Reading a nanobody interface on an Hpt domain

The binder covers a mostly helical surface of an Hpt domain-containing protein from Paraburkholderia fungorum, where nonpolar side chains lie among polar and charged ones. It is a nanobody, with binding loops called CDR1, CDR2 and CDR3. All structures and binding effects here come from computation rather than measurement.

Target: MRLDDPRGDVALTTSELRALGNAIHELACGDVDMAHHFMRLLIDTNRTTLTALCDAVHRSSWDQMCSAAHKLAGSMRMLDCTNSLAVLAQFETMARRHQRDHVLAVLPAIIDLVGNLESALYSLLAGTEHTDYPVRSS

Starting nanobody: DVQLQESGGGLVQAGGSLRLSCAASGSISSFIYMGWWRQAPGKEREFVARIFNFGYKQLADSVKGRFTISIDSAENTLALQMNRLKPEDTAVYYCFAYDGNDYWGQGTQVTVSS

Predicted starting complex, target first:
Amino acid sequence: MRLDDPRGDVALTTSELRALGNAIHELACGDVDMAHHFMRLLIDTNRTTLTALCDAVHRSSWDQMCSAAHKLAGSMRMLDCTNSLAVLAQFETMARRHQRDHVLAVLPAIIDLVGNLESALYSLLAGTEHTDYPVRSS
Amino acid sequence: DVQLQESGGGLVQAGGSLRLSCAASGSISSFIYMGWWRQAPGKEREFVARIFNFGYKQLADSVKGRFTISIDSAENTLALQMNRLKPEDTAVYYCFAYDGNDYWGQGTQVTVSS
């Protein structure tokens, strides 16, 4: 398995995908436009925070690593992404202890987790456009 | 404390296969990740493969497609399946585990003859 191929072991579980869809549905109260807004906001926020995390790792800015990981964890908690929360908590601990080798080891996994969540959100965006009606009725 | 014991090393012809195992004295599920490093004579220890407790796997470029890392929860062991072995794979292979602290095994010799 290639390190830059996230489809394997860091993909959201079926339970996480169901929980993600349920959380968005509840936040939107069944409003498709509101659901799309929330999903796009989450994508943009997670991208910004991931960029800050990668920059902090590049600069060896330990406090900024912790801050960015904490912000990503807050986003994942809203979406009930339990496995992602555990990984981010582990990263934050490694950063607080200045464990350079372990922070570097975990970072690709975090990048893949955020990327897999983004793909799941895009899939939900596409699915909500098709949920109620067939694409072609004639 | 945590003790790691490697097994499965030995002498094998190029193109052959070996399977390394690492037994842990505590529950393997308590580690954030486990993995394998190797050290050839006169070289620095280098990363081979690791697996995180959430299933994410990483392999060094030099072993991708040939080596597979896995955990057997029932046997409480880490495994490294090594296929299509090359003389360049000759090294002492060390099991490693991380739970906030680093733990190393004593190593097992793998020798690949041409």
């Amino acid at each position: 398995m290639r390190l830059d191929d996230p489809r394997g072991d860091v993909a959201l579980t079926t339970s996480e995908l169901r929980a993600l869809g349920n959380a968005i549905h509840e936040l939107a109260c069944g409003d498709v436009d509101m659901a799309h807004h929330f999903m796009r906001l989450l994508i943009d926020t997670n991208r910004t925070t991931l960029t800050a995390l990668c920059d902090a790792v590049h600069r060896s800015s330990w406090d900024q690593m912790c801050s960015a990981a904490h912000k990503l964890a807050g986003s994942m908690r809203m979406l009930d992404c339990t496995n992602s929360l555990a990984v981010l908590a582990q990263f934050e601990t490694m950063a607080r202890r200045h464990q350079r080798d372990h922070v570097l080891a975990v970072l690709p996994a975090i990048i893949d987790l955020v990327g897999n969540l983004e793909s799941a959100l895009y899939s939900l965006l596409a699915g909500t456009e098709h949920t109620d009606y067939p694409v072609r009725s004639s | 404390d945590v003790q790691l014991q490697e097994s499965g090393g030995g002498l094998v012809q190029a193109g052959g296969s070996l399977r390394l195992s690492c037994a842990a004295s505590g529950s393997i599920s308590s580690f954030i990740y486990m993995g394998w490093w190797r050290q050839a004579p006169g070289k620095e220890r280098e990363f081979v493969a690791r697996i995180f407790n959430f299933g994410y796997k990483q392999l060094a470029d030099s072993v991708k497609g040939r080596f597979t890392i896995s955990i057997d929860s029932a046997e409480n062991t880490l495994a490294l399946q090594m296929n299509r072995l090359k003389p360049e794979d000759t090294a002492v292979y060390y099991c490693f585990a991380y739970d906030g602290n680093d733990y190393w095994g004593q190593g097992t010799q793998v020798t690949v003859s041409s």

Residues are numbered sequentially along each chain, not by an antibody scheme. Mutations are always in the binder, and each trial is made from, and compared with, the best design so far.

Trial 1. In CDR3, Phe96 rests against target His102, while Tyr98 touches target Met94, Gln99 and His102 and hydrogen-bonds to Gln99. What do Phe96→Trp and Tyr98→Met do together?

Prediction: The pair is expected to reduce affinity greatly, and no reliable binding pose emerges. Tryptophan may crowd the site, and methionine lacks tyrosine's ring and hydroxyl, but the two effects cannot be separated.

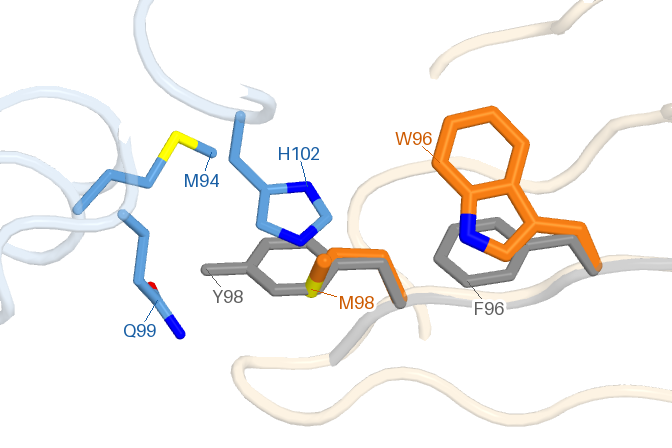
Phe96→Trp and Tyr98→Met laid onto the earlier pose near target Met94, Gln99 and His102, with old side chains gray, new ones orange and target residues blue. These views use one predicted model apiece and draw its polar contacts as dashes; the text goes by what most predictions agree on, which may be fewer bonds.

Trial 2. Gly55 in CDR2 has no steady contact with the target. How does Gly55→Ser fare?

Prediction: It ranks far lower, with no dependable pose. Lost contacts cannot explain this; the loop may need a backbone shape that glycine adopts most easily.

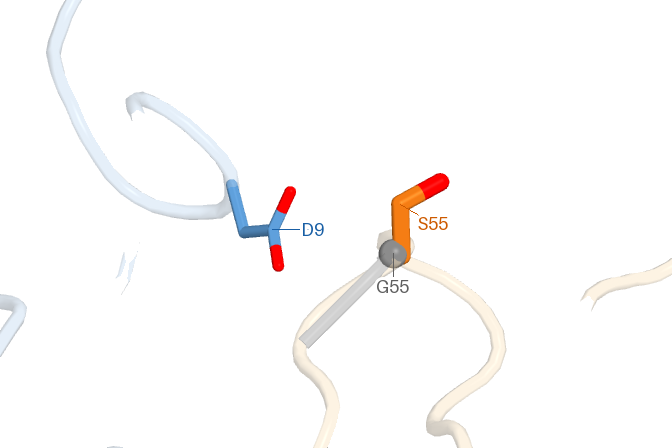
Gly55→Ser beside target Asp9.

Trial 3. Asn53 in CDR2 grazes target Gln90, and Asn101 in CDR3 grazes target Arg97. What follows from Asn53→Ser with Asn101→Thr?

Prediction: This variant is a poorer predicted binder, and its placement is uncertain. Such light contacts explain little, and neither mutation can be singled out.

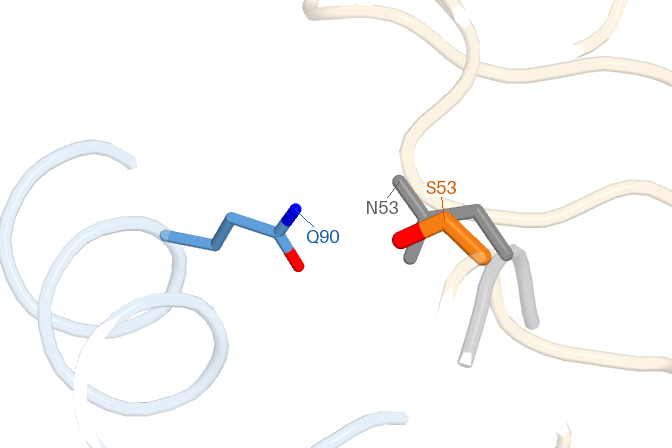
Asn53→Ser beside target Gln90.

Trial 4. Ile32 in CDR1 lies against target Gln90 and Met94. What is the effect of Ile32→Leu?

Prediction: The design is predicted to bind worse and has no well-defined pose. The two side chains are equal in size but branch differently, so shape probably matters here.

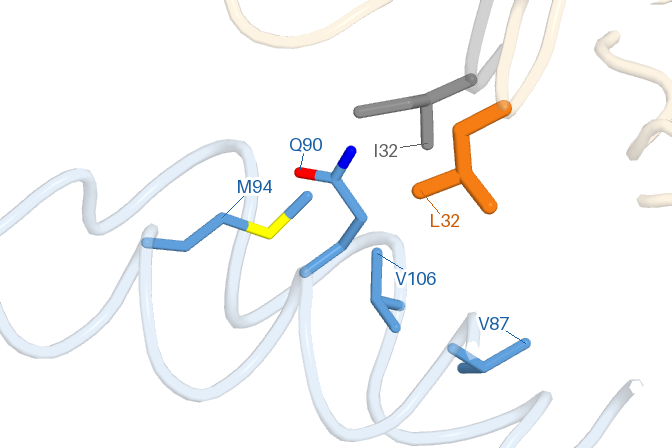
Ile32→Leu with target Val87, Gln90, Met94 and Val106.

Trial 5. Tyr56 in CDR2 contacts target Val10, Ala109 and Asp112, hydrogen-bonding to the aspartate. What happens with Tyr56→Arg?

Prediction: A large drop in affinity is expected, and the pose is unresolved. Arginine could in principle pair with Asp112, but it is probably a poor substitute for a ring against nonpolar neighbours.

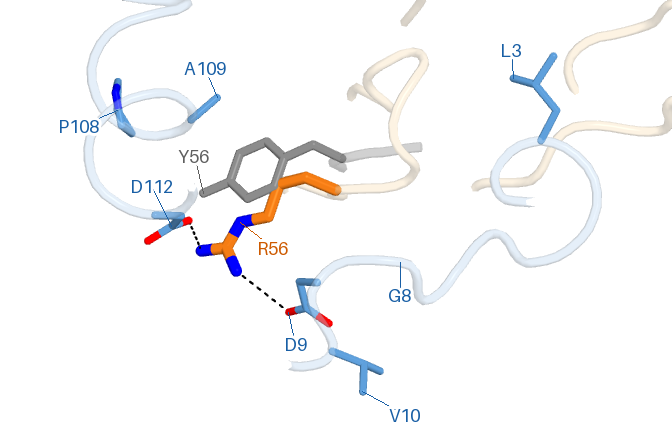
Tyr56→Arg with target Val10, Ala109 and Asp112.

Trial 6. Ile32 touches target Gln90 and Met94, while its neighbour Tyr33 leans on target His102 and hydrogen-bonds to it. How does Ile32→Met with Tyr33→His compare?

Prediction: The pair ranks higher, and both mutations are carried forward. Met32 contacts target Gln90 and Thr93, and His33 keeps the hydrogen bond to His102 with less packing. A flexible methionine or a smaller ring may settle more easily, though either could account for the gain.

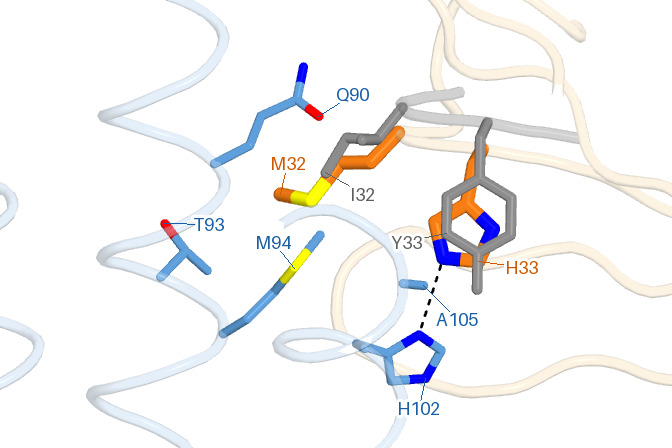
Ile32→Met and Tyr33→His with target Gln90, Thr93, Met94 and His102.

Trial 7. Tyr56 now lies against target Pro6, Pro108, Ala109 and Asp112, still hydrogen-bonded to Asp112. What does Tyr56→Val do?

Prediction: It gives a much poorer predicted binder with no trustworthy pose. Valine is nonpolar, but likely too short to span this patch, and its side chain cannot hydrogen-bond.

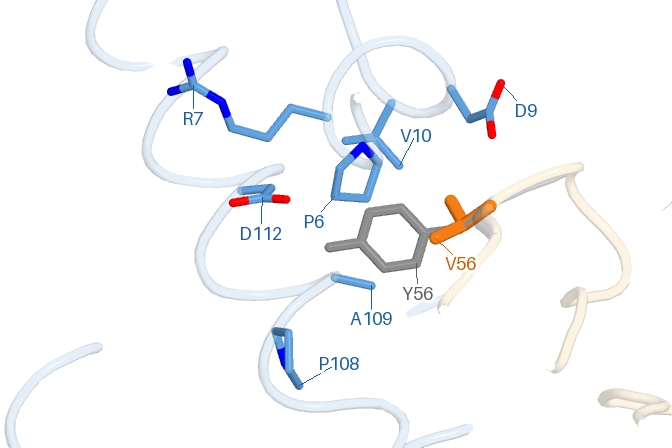
Tyr56→Val laid onto the earlier pose near target Pro6, Pro108, Ala109 and Asp112.

Trial 8. Tyr98 sits among target Met94, Gln99 and His102, with its hydrogen bond to Gln99. What comes of Tyr98→His alone?

Prediction: The variant is predicted to bind much worse, and cannot be placed reliably. Histidine's smaller, more polar ring may fail to cover Met94 while reaching Gln99.

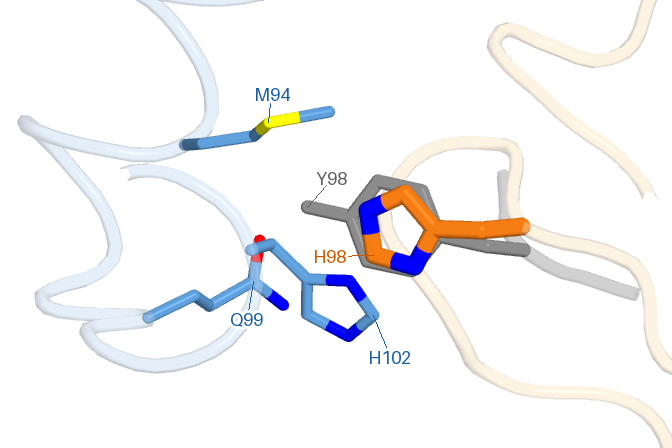
Tyr98→His with target Met94, Gln99 and His102.

Trial 9. Tyr56 spans target Pro6, Pro108 and Ala109 and bonds to Asp112. How does Tyr56→His fare?

Prediction: It ranks far lower, without a settled pose. Together with arginine and valine, this suggests that the site needs tyrosine's combination of a broad ring and a far-reaching hydroxyl.

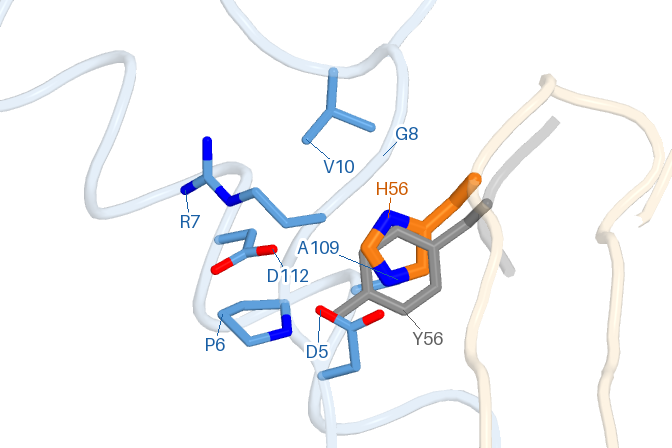
Tyr56→His with target Pro6, Val10, Ala109 and Asp112.

Trial 10. Asn101 only brushes target Arg97. What is the effect of Asn101→Leu?

Prediction: Expected affinity is essentially unchanged, and Asn101 stays. Leucine makes the same faint contact with Arg97, so this side chain probably contributes little.

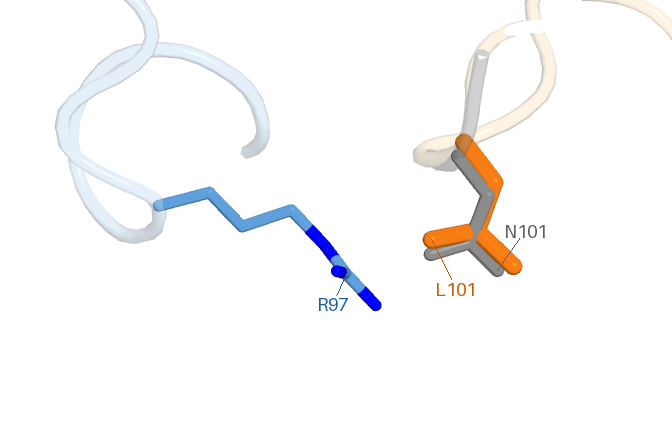
Asn101→Leu beside target Arg97.

Trial 11. Met32 rests on target Gln90 and Thr93. What happens with Met32→Phe?

Prediction: The mutation is expected to enhance affinity greatly, and it joins His33 in the best design so far. Phe32 contacts target Gln90, Met94 and Val106, its rigid ring probably filling a largely nonpolar space between helices. Elsewhere, binder Lys57 gains a salt bridge to target Asp9, while binder Asn53 loses a hydrogen bond to Gln90.

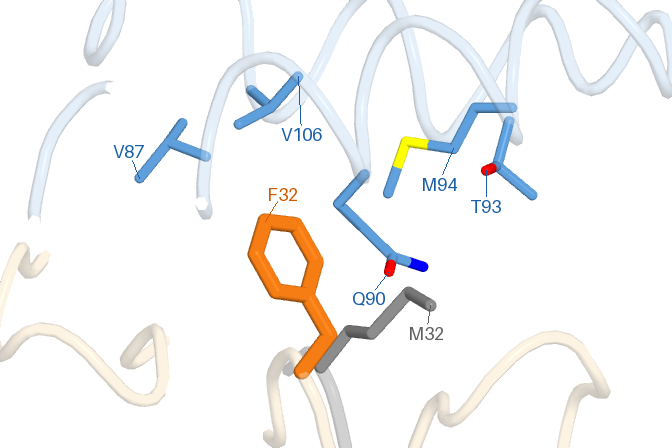
Met32→Phe with target Gln90, Thr93, Met94 and Val106.

Trial 12. Gly55 now makes glancing contact with target Asp9. What does Gly55→His do?

Prediction: This is a far poorer predicted binder. His55 only skims target Gly8 and Asp9, and the pose shifts. Binder Tyr56 loses a hydrogen bond to the backbone of target Pro108, and binder Lys57 loses both its salt bridge and its backbone hydrogen bond to Asp9. As with serine, adding a side chain may distort the loop.

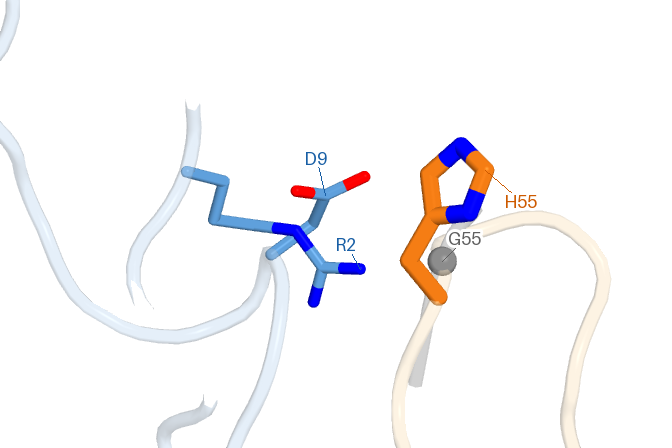
Gly55→His with target Arg2 and Asp9.

Trial 13. Phe54 in CDR2 nestles against target Val10, Val87 and Ala109, while Gly55 grazes target Asp9. How does Phe54→Met with Gly55→Trp compare?

Prediction: The pair ranks much lower and yields no convincing pose. The earlier results at Gly55 suggest that tryptophan could be enough to cause this, so the effect of losing Phe54's ring remains unknown.

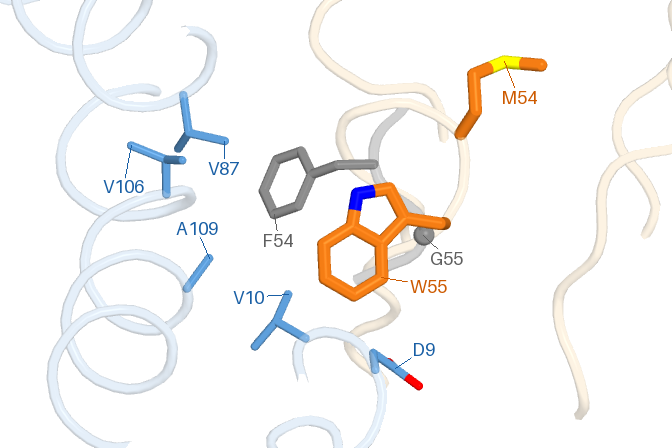
Phe54→Met and Gly55→Trp laid onto the earlier pose near target Asp9, Val10, Val87 and Ala109.

Trial 14. Phe52 in CDR2 covers target Ala105 and Val106, and the backbone of Gly100 in CDR3 hydrogen-bonds to target Arg97 and Gln99. What follows from Phe52→Leu with Gly100→Thr?

Prediction: Together they are expected to reduce affinity sharply. Leu52 makes only faint contact with target Ala109, and Thr100 keeps just the backbone bond to Gln99. Binder Phe54 also loses contact with Ala109, and Lys57 its salt bridge to Asp9. Thinner packing, a strained CDR3 or both could be responsible.

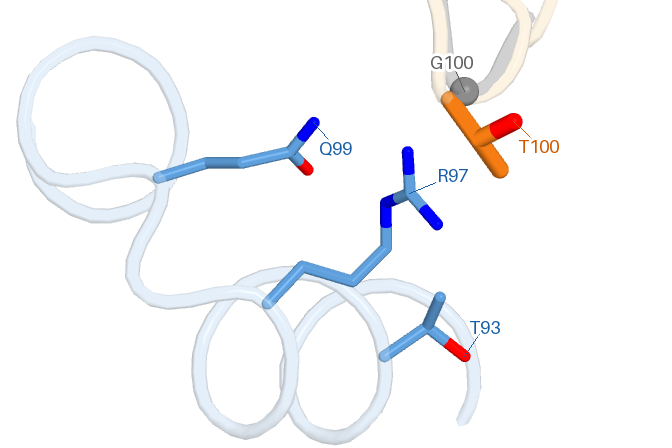
Gly100→Thr with target Thr93, Arg97 and Gln99.

Trial 15. Leu59 in CDR2 has no lasting target contact, whereas Tyr98 engages target Met94, Gln99 and His102. What do Leu59→Arg and Tyr98→Arg do?

Prediction: The design is predicted to bind far worse, with no reliable pose. Losing Tyr98's ring is a plausible cause, in keeping with the methionine and histidine variants, but Arg59 may contribute too.

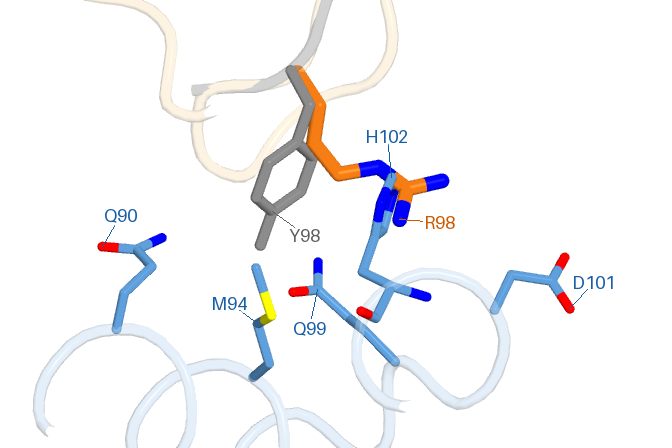
Tyr98→Arg laid onto the earlier pose near target Met94, Gln99 and His102.

Trial 16. Phe32 contacts target Gln90, Met94 and Val106. What happens with Phe32→Ile, which restores the starting residue while keeping His33?

Prediction: It ranks far lower, and the pose becomes uncertain. Isoleucine probably cannot fill the space that the ring occupies, and His33 does not make up for it.

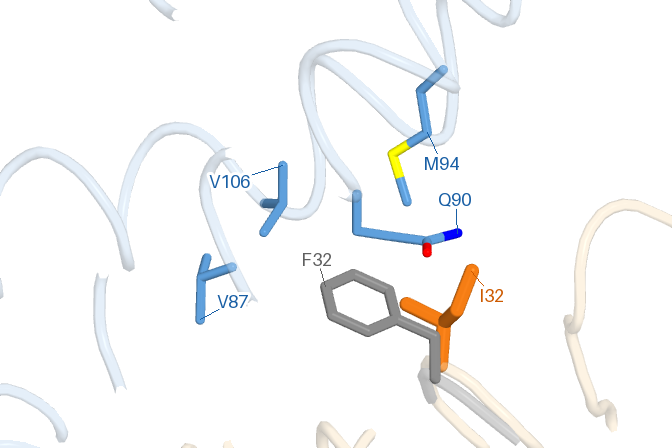
Phe32→Ile laid onto the earlier pose near target Val87, Gln90, Met94 and Val106.

The best design overall comes from trial 11. It differs from the start by Ile32→Phe and Tyr33→His, is predicted to bind far better, and has a confidently modelled interface.

Final nanobody: DVQLQESGGGLVQAGGSLRLSCAASGSISSFFHMGWWRQAPGKEREFVARIFNFGYKQLADSVKGRFTISIDSAENTLALQMNRLKPEDTAVYYCFAYDGNDYWGQGTQVTVSS

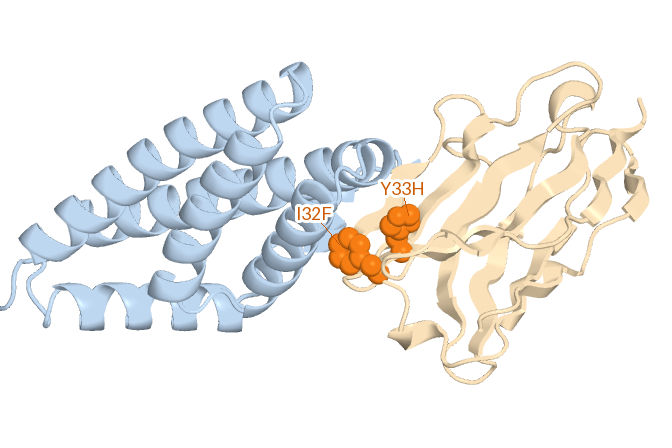
The whole final complex, with the target pale blue, the binder pale orange and the side chains that differ from the start as orange spheres.

On this target, the predictions favor aromatic side chains supported by hydrogen bonds. The clearest preferences are for binder Phe32 against target Gln90, Met94 and Val106; binder Tyr56 across target Pro6, Val10, Pro108 and Ala109, bonding to Asp112; and binder Tyr98 against target Met94 and His102, bonding to Gln99. Glycine is favored at binder position 55, probably helping Tyr56 and Lys57 line up with the target.

Binder Phe52 and Phe54 cover nonpolar target residues, Phe96 meets target His102, and Gly100 bonds through its backbone to target Arg97 and Gln99. These look worth keeping, although each was changed only alongside another mutation. The modelled interface also includes hydrogen bonds from binder His33 and Asp102 to target His102, and the salt bridge from binder Lys57 to target Asp9.

Binder position 101 accepts leucine without gain. The predictions argue against replacing the ring at binder position 32 with a branched aliphatic side chain, putting smaller or charged residues at 56 or 98, and adding a side chain at 55.